The antibody Fv in this run covered one face of a bacterial DUF2188 domain-containing protein: an arginine-bearing strand, the loops around it and a neighboring helix. The structures were modeled, so every effect on binding described here is a prediction.

Target: MSRDTHRVMPHPDGGWQIKRDGDQRASHRGDTQSGLIDTAREISRNQGTELQIHRPNGQIRQSDSHGNDPHPPKG

Starting design: VH: QVQLVQSGAEVKKPGASVKVSCKVSGYTLSDLVIHWVRQAPGKGLEWMGGFIDYVDTTIYAQKFQGRVTMTEDTSTDTAYMELSSLRSEDTAVYYCATDTEEIDTEWVFGPWGQGTLVTVSS VL: QSVVTQPPSVSAAPGQKVTISCSGSSSNIGIFYVSWYQQLPGTAPKLLIYDNKKRPSGIPDRFSGSKSGTSATLGITGLQTGDEADYYCGTTDISADPQVFGGGTKLTVL

Modelled complex:
């Protein structure tokens, strides 16, 4: 499981979460997408991950790349 | 069921260092995220640091940056917190704490060790 | 001083209800979820509430949590003498530390 992406997405229990792909736990929970975006961008920049911001229905609304190579890794 | 058992009380002089241990049982240390929290007598809780999965590194609280080191020995399932350049205001109970499997959010401390009193006096 | 604040003490009689507040700002509680911890005299803290209002296994439903704006509230109904403890809120702050605690509230059951 690739750990190249952080997501701001709805949580199944309601509200919003910041979560890195491959992790079992949300790094942060909050009431709104907008409240979490700045924190998620800071984490994504520090870690060189892609940031994906999801709509309330779960579809990706926006993607940011932060120092990560956009070329596919091997395979 | 996770249990965290800490080393015994210590008395130190100002300027010394202390290393508190936290032995994990009922689980493998490498599967846990250990945080350290202290509490001065009659005062509140202060987070000192811990390993942060979403940034893959140990982060120390701003107050302790430069004086604290947190390490782990997976062969003995023991985590350590070392605090240097001790002062009288470092007199406190030092706790280790970790997450639980039923909780899917970071920064939620389920199991706690029993605490280790460190007294700094001249 | 913590970036989130709690009243230093509250008291009520057995069987009554109390609330304990945790007051923050737009840099912490206004953004992030809140946890609550109970510390009985002479013991380590115990998780009481997480994600603002969820109870871990073993915590009775007379303990409740809520959040509104930049404040969080712990509610305790049916007070028992065994509830006499210190209570701490915890959350994230965007500029201080990723974990910050309130100063604690001593509950006395009279």
């Amino acid at each position: 499981m690739s750990r190249d992406t952080h997501r701001v997405m709805p949580h199944p229990d309601g509200g919003w979460q910041i979560k890195r792909d491959g992790d079992q736990r949300a790094s942060h929970r909050g009431d709104t997408q907008s409240g979490l975006i700045d924190t998620a961008r800071e984490i994504s920049r520090n870690q060189g991950t892609e940031l994906q911001i999801h709509r309330p229905n779960g579809q990706i609304r926006q993607s940011d790349s932060h120092g990560n190579d956009p070329h596919p890794p091997k395979g | 069921q996770v249990q965290l058992v800490q080393s015994g009380a210590e008395v130190k002089k100002p300027g010394a260092s202390v290393k508190v241990s936290c032995k994990v049982s009922g689980y493998t240390l490498s599967d846990l995220v250990i945080h350290w929290v202290r509490q001065a007598p009659g005062k509140g809780l202060e987070w000192m640091g811990g390993f942060i999965d979403y940034v893959d590194t140990t982060i120390y609280a701003q107050k302790f940056q430069g004086r604290v080191t947190m390490t782990e020995d997976t062969s003995t399932d023991t985590a350590y917190m070392e605090l240097s350049s001790l002062r009288s205001e470092d007199t406190a109970v030092y706790y280790c704490a970790t997450d639980t499997e039923e909780i899917d959010t970071e920064w939620v401390f389920g199991p706690w060790g029993q605490g280790t009193l460190v007294t700094v006096s001249s | 001083q913590s970036v989130v604040t709690q009243p230093p003490s509250v008291s009520a009689a057995p069987g009554q209800k109390v609330t304990i507040s945790c007051s923050g700002s737009s840099s912490n509680i206004g953004i992030f979820y809140v946890s609550w911890y109970q510390q009985l005299p002479g013991t380590a803290p115990k998780l009481l509430i997480y994600d603002n209002k969820k109870r871990p296994s073993g915590i009775p439903d007379r303990f409740s949590g809520s959040k509104s704006g930049t404040s969080a509230t712990l509610g305790i109904t049916g007070l028992q003498t065994g509830d006499e403890a210190d209570y701490y809120c915890g959350t994230t702050d965007i500029s201080a530390d990723p974990q910050v605690f309130g100063g604690g509230t001593k509950l006395t059951v009279l």

Residues are numbered sequentially along each chain. Initially, heavy-chain CDR-H3 lay along the target's Arg25 to Arg29, while light-chain CDR-L1 covered its His28 to Asp31 and part of the helix.

## Mutant 1: heavy-chain 53

Heavy-chain Asp53→Tyr reduced predicted binding. The aspartate had a backbone hydrogen bond with target Arg3. With tyrosine the complex could not be placed reliably, leaving the cause uncertain.

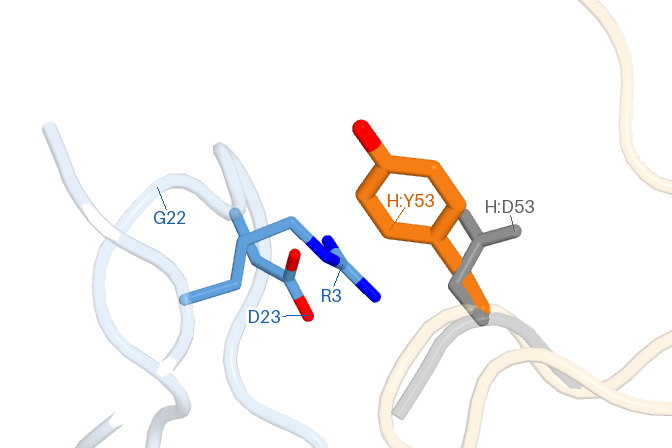
Heavy-chain Asp53→Tyr with target Arg3, Gly22 and Asp23, showing the old side chain in gray, the new in orange and target residues in blue. These views use one predicted model apiece and draw its polar contacts as dashes; the text follows the consensus of the predictions, so the two can differ.

## Mutant 2: light-chain 99

Light-chain Gln99→Tyr ranked higher and became the working design. Neither residue held a stable contact with the target, and heavy-chain contacts from Val55 to target Gln47 and from Ile103 to target Arg25 were lost. The contacts did not explain the gain.

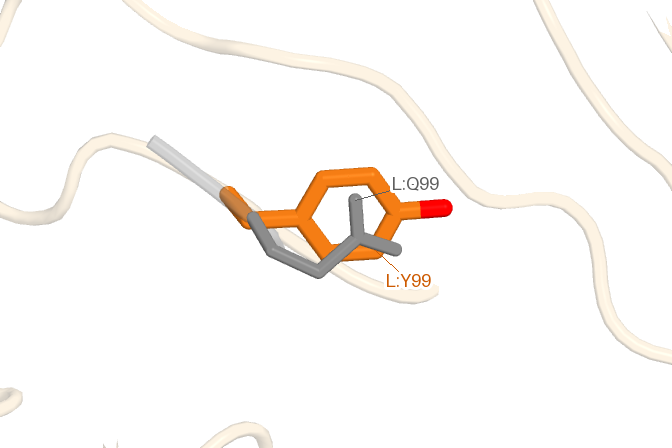
Light-chain Gln99→Tyr, with no target residue close enough to draw.

## Mutant 3: heavy-chain 54, light-chain 32 and 54

Combining heavy-chain Tyr54→Asp with light-chain Phe32→Asn and Lys54→Val sharply reduced predicted binding. Tyr54 had rested against target Ser27, His28 and Ile43, Phe32 against His28 and Leu36, and Lys54 had paired with target Asp13. No dependable pose emerged. Losing aromatic surface and a salt bridge together was plausibly costly, but the effects could not be separated.

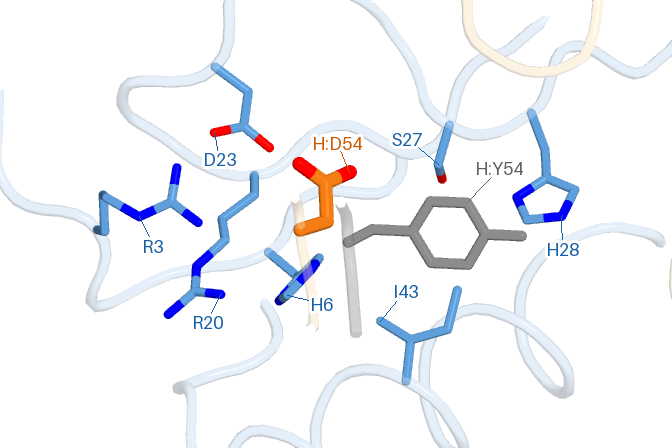
Heavy-chain Tyr54→Asp, laid onto the earlier design's pose, with target Ser27, His28 and Ile43.

## Mutant 4: light-chain 32

Light-chain Phe32→Tyr ranked far lower. The mutant had no reliable pose, though it added only a hydroxyl. The spot against target His28 and Leu36 may be too tight or too nonpolar for that group.

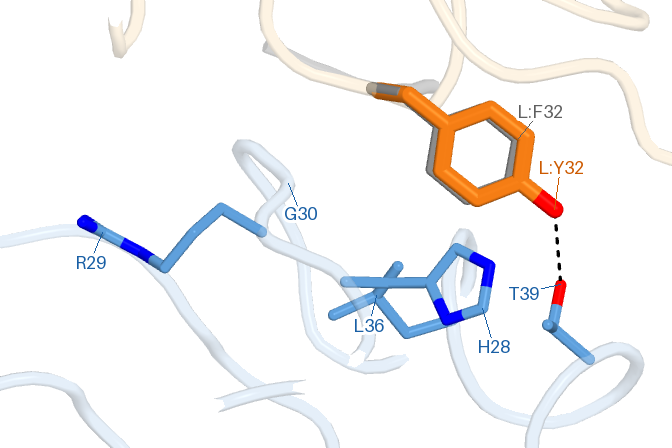
Light-chain Phe32→Tyr with target His28, Leu36 and Thr39.

## Mutant 5: heavy-chain 54, light-chain 92 and 94

Heavy-chain Tyr54→Trp with light-chain Thr92→Pro and Ile94→Leu was predicted to diminish binding. Tryptophan kept target His28 and Ile43, traded Ser27 for Glu42 and made a backbone hydrogen bond with Gln47. Pro92 still met target His28, and Leu94, like isoleucine, only grazed target Thr39. No individual replacement could be blamed.

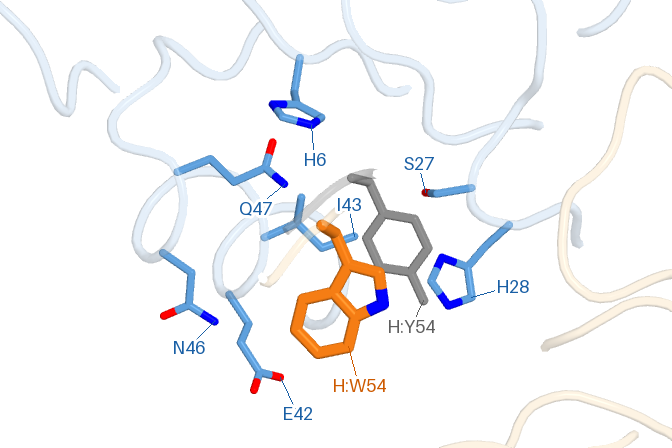
Heavy-chain Tyr54→Trp with target Ser27, His28, Glu42, Ile43 and Gln47.

## Mutant 6: light-chain 33

With light-chain Tyr33→Arg, predicted binding was reduced. Tyrosine had lain across target Arg29, Gly30 and Asp31, hydrogen-bonding to Arg29. Arginine kept the backbone pairing and formed a salt bridge with Asp31, but lost the other bond to Arg29 and put positive charge beside it. That cost apparently outweighed even new hydrogen bonds elsewhere.

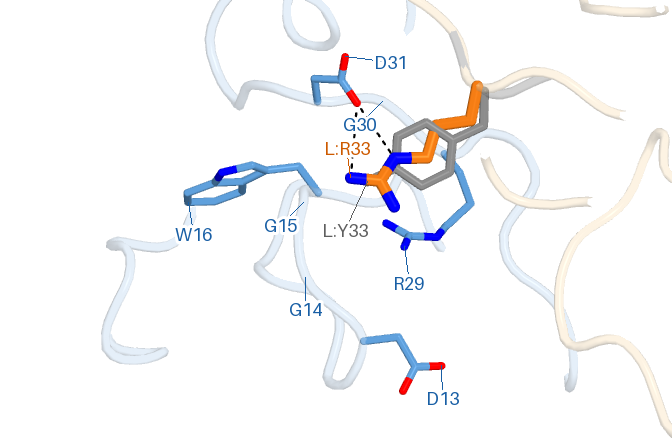
Light-chain Tyr33→Arg with target Arg29, Gly30 and Asp31.

## Mutant 7: light-chain 54

Light-chain Lys54→Tyr was predicted to diminish binding greatly. The modeling gave no trustworthy pose. Lysine's salt bridge to target Asp13, which tyrosine cannot form, probably mattered more than any repulsion from nearby target Arg29.

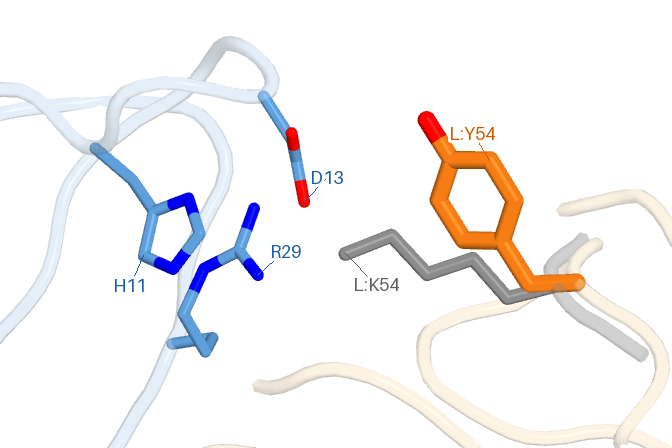
Light-chain Lys54→Tyr with target His11, Asp13 and Arg29.

## Mutant 8: heavy-chain 106, light-chain 32 and 33

Heavy-chain Glu106→Gln together with light-chain Phe32→Tyr and Tyr33→Phe ranked far lower. The replacements removed a negative charge near target Arg25 and a hydroxyl near target Arg29, and the pose became uncertain. Since Phe32→Tyr alone had a similar effect, this said little about the other two.

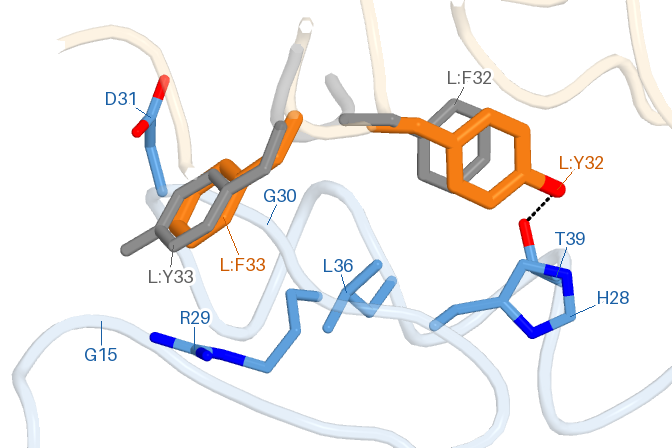
Light-chain Tyr33→Phe and Phe32→Tyr with target His28, Arg29, Asp31 and Leu36.

## Mutant 9: heavy-chain 31

Heavy-chain Asp31→Lys improved predicted binding and was carried forward. Aspartate had made no lasting contact, and lysine merely brushed target Arg25. Such a slight encounter between positive residues offered no explanation.

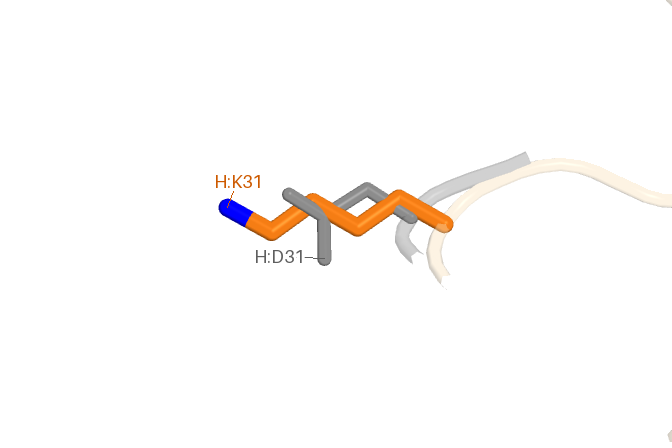
Heavy-chain Asp31→Lys, with no target residue near enough to show.

## Mutant 10: heavy-chain 53

Heavy-chain Asp53→Glu ranked below the working design. By now the aspartate had no stable target contact. The longer glutamate reached a salt bridge with target Arg25 but also pressed against target Asp23, and the repulsion may have outweighed the attraction.

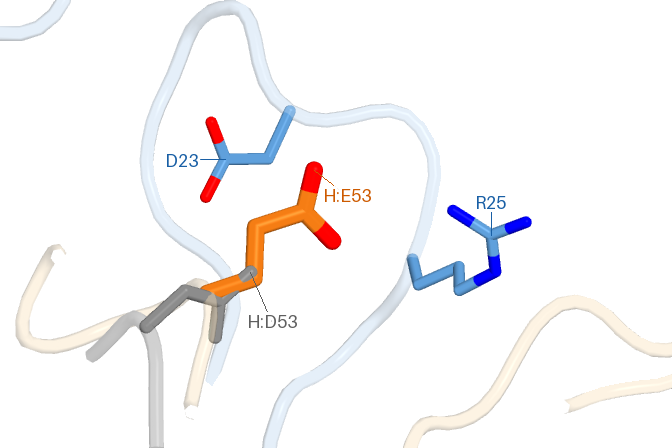
Heavy-chain Asp53→Glu with target Asp23 and Arg25.

## Mutant 11: heavy-chain 33, 57 and 104

Heavy-chain Val33→Gln, Thr57→Ser and Asp104→Glu together were predicted to boost binding, and all three entered the working design. Gln33 gave up valine's faint contact with target Arg25, and position 57 stayed clear of the target. Glu104 preserved the hydrogen bond to target His11 and the backbone pairing with Ala26, while approaching like-charged Asp13. Neither the contacts nor any other mutant revealed which replacement helped.

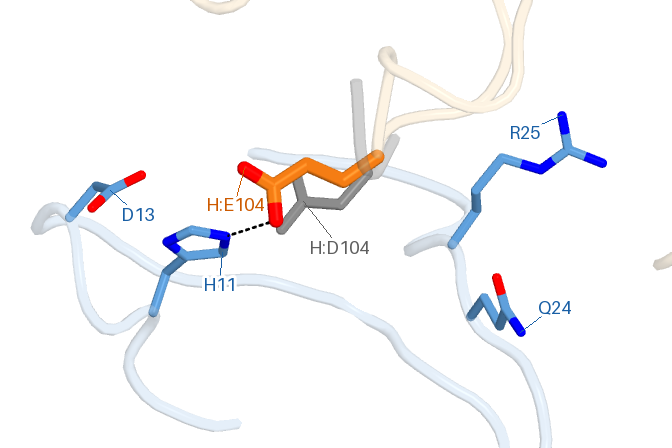
Heavy-chain Asp104→Glu with target His11, Asp13, Gln24 and Arg25.

## Mutant 12: heavy-chain 53, light-chain 33 and 93

Predicted binding fell steeply with heavy-chain Asp53→Glu plus light-chain Tyr33→Asp and Asp93→Gly. Glu53 gained hydrogen bonds and bridged to target Arg25, but again sat against Asp23. Asp33 lost tyrosine's coverage of target Gly30 and Asp31 and brought like charge near the latter. Position 93 made no stable contact, while heavy-chain Tyr54 lost its hydrogen bonds to target His28 and Gln47. Several changes could have contributed.

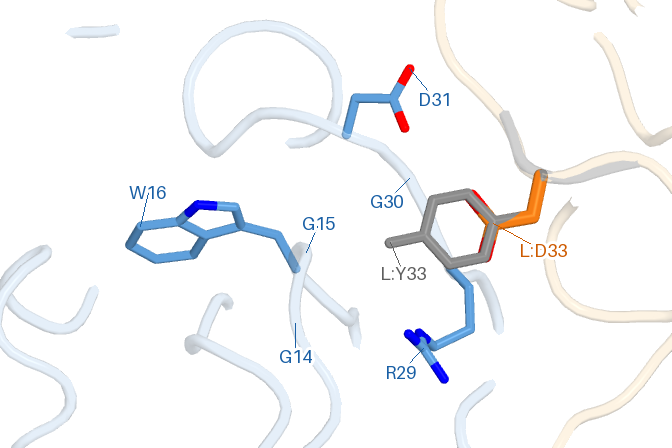
Light-chain Tyr33→Asp with target Arg29, Gly30 and Asp31.

## Mutant 13: heavy-chain 52

Heavy-chain Ile52→Leu greatly reduced predicted binding. Neither isomer engaged the target steadily, yet heavy-chain Tyr54 lost its hydrogen bonds to target His28 and Gln47, and light-chain Ile31 left target Gly35. Isoleucine's branching may help hold CDR-H2 in shape.

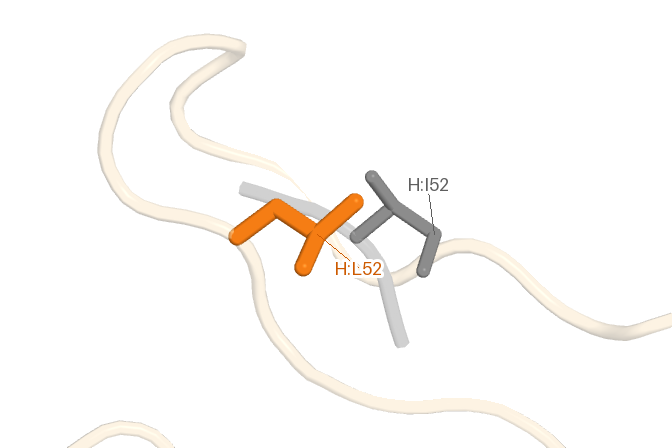
Heavy-chain Ile52→Leu, with no target residue within drawing range.

## Mutant 14: heavy-chain 52 and 55, light-chain 33

The mutant carrying heavy-chain Ile52→Leu and Val55→Arg with light-chain Tyr33→Asp ranked far lower. Arg55 lost valine's backbone hydrogen bond with target Asn46, and heavy-chain Tyr54 again lost its bond to target His28. Asp33 formed a salt bridge with target Arg29 but lay near like-charged Asp31. Leu52 alone could have accounted for a large drop.

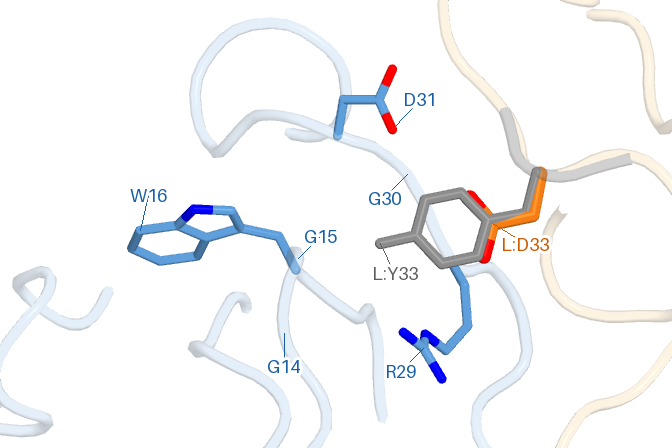
Light-chain Tyr33→Asp with target Trp16, Arg29, Gly30 and Asp31.

## Mutant 15: light-chain 98

Light-chain Pro98→Gly was predicted to diminish binding markedly. Neither residue had a persistent target contact, so the interface gave no explanation. Swapping rigid proline for flexible glycine may have loosened CDR-L3.

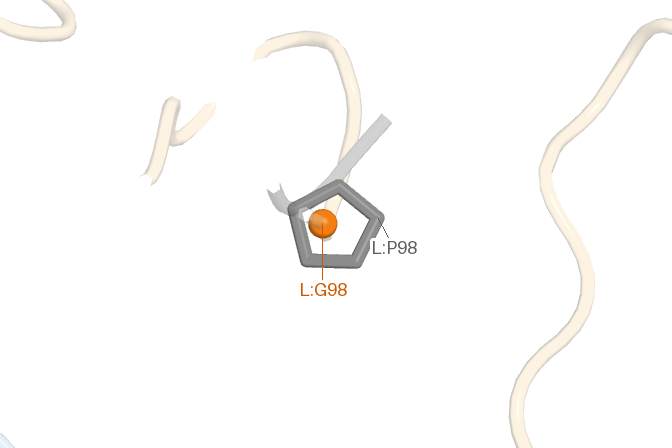
Light-chain Pro98→Gly, with no target residue close enough to appear.

## Mutant 16: light-chain 92

Light-chain Thr92→Tyr ranked lower. Both side chains rested against target His28, so the ring added bulk without finding a new partner; the contacts showed no clearer cause.

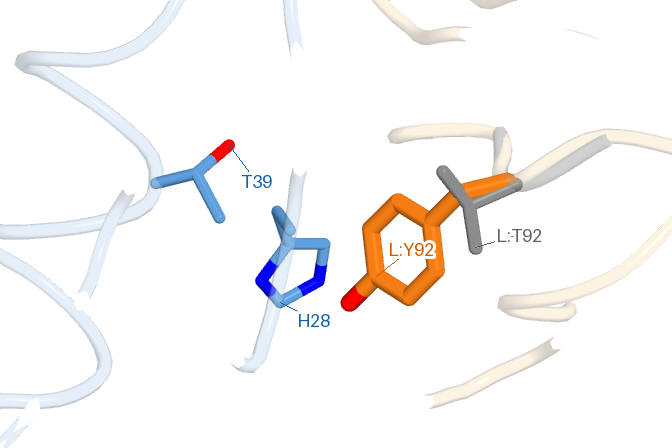
Light-chain Thr92→Tyr with target His28 and Thr39.

## The final design

Mutant 11 was the best overall, carrying heavy-chain Asp31→Lys, Val33→Gln, Thr57→Ser and Asp104→Glu with light-chain Gln99→Tyr. It ranked far above the start, and its predicted interface was moderately confident.

Final design: VH: QVQLVQSGAEVKKPGASVKVSCKVSGYTLSKLQIHWVRQAPGKGLEWMGGFIDYVDSTIYAQKFQGRVTMTEDTSTDTAYMELSSLRSEDTAVYYCATDTEEIETEWVFGPWGQGTLVTVSS VL: QSVVTQPPSVSAAPGQKVTISCSGSSSNIGIFYVSWYQQLPGTAPKLLIYDNKKRPSGIPDRFSGSKSGTSATLGITGLQTGDEADYYCGTTDISADPYVFGGGTKLTVL

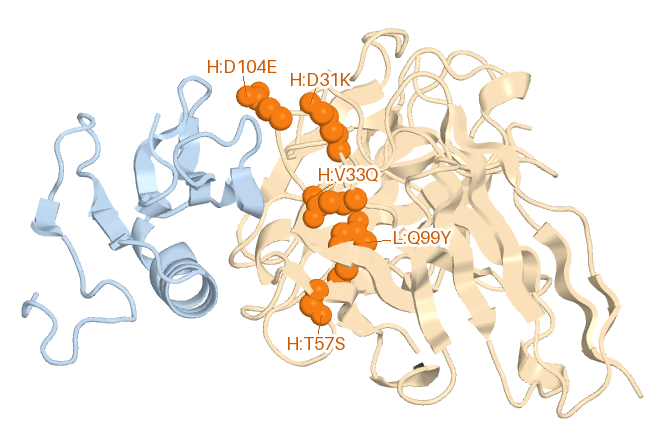
The final complex, with the target pale blue, the binder pale orange and side chains that differ from the start as orange spheres.

## What the target wants

The predictions favored aromatic residues along the target's strand and helix: light-chain Phe32 against His28 and Leu36, uncharged light-chain Tyr33 across Arg29 to Asp31, and heavy-chain Tyr54 against Ser27, His28 and Ile43, although the last was never replaced alone.

They also favored a positive side chain at light-chain 54, opposite target Asp13. Other salt bridges persisted untested: heavy-chain Asp99 with target Arg25, light-chain Asp51 with target Arg29, and light-chain Lys67 with target Asp31. Heavy-chain positions 104 and 106 paired with the backbone of target Ala26, and either acidic residue at 104 could hydrogen-bond to target His11.

The gains came largely from replacements at or beyond the interface's edge, for reasons the contacts left open. The predictions argued against a hydroxyl at light-chain 32, tyrosine at light-chain 92, larger residues at heavy-chain 53, and salt bridges that also bring like charges together at heavy-chain 53 or light-chain 33. They favored leaving heavy-chain Ile52 and light-chain Pro98 in place, probably because these support the binding loops.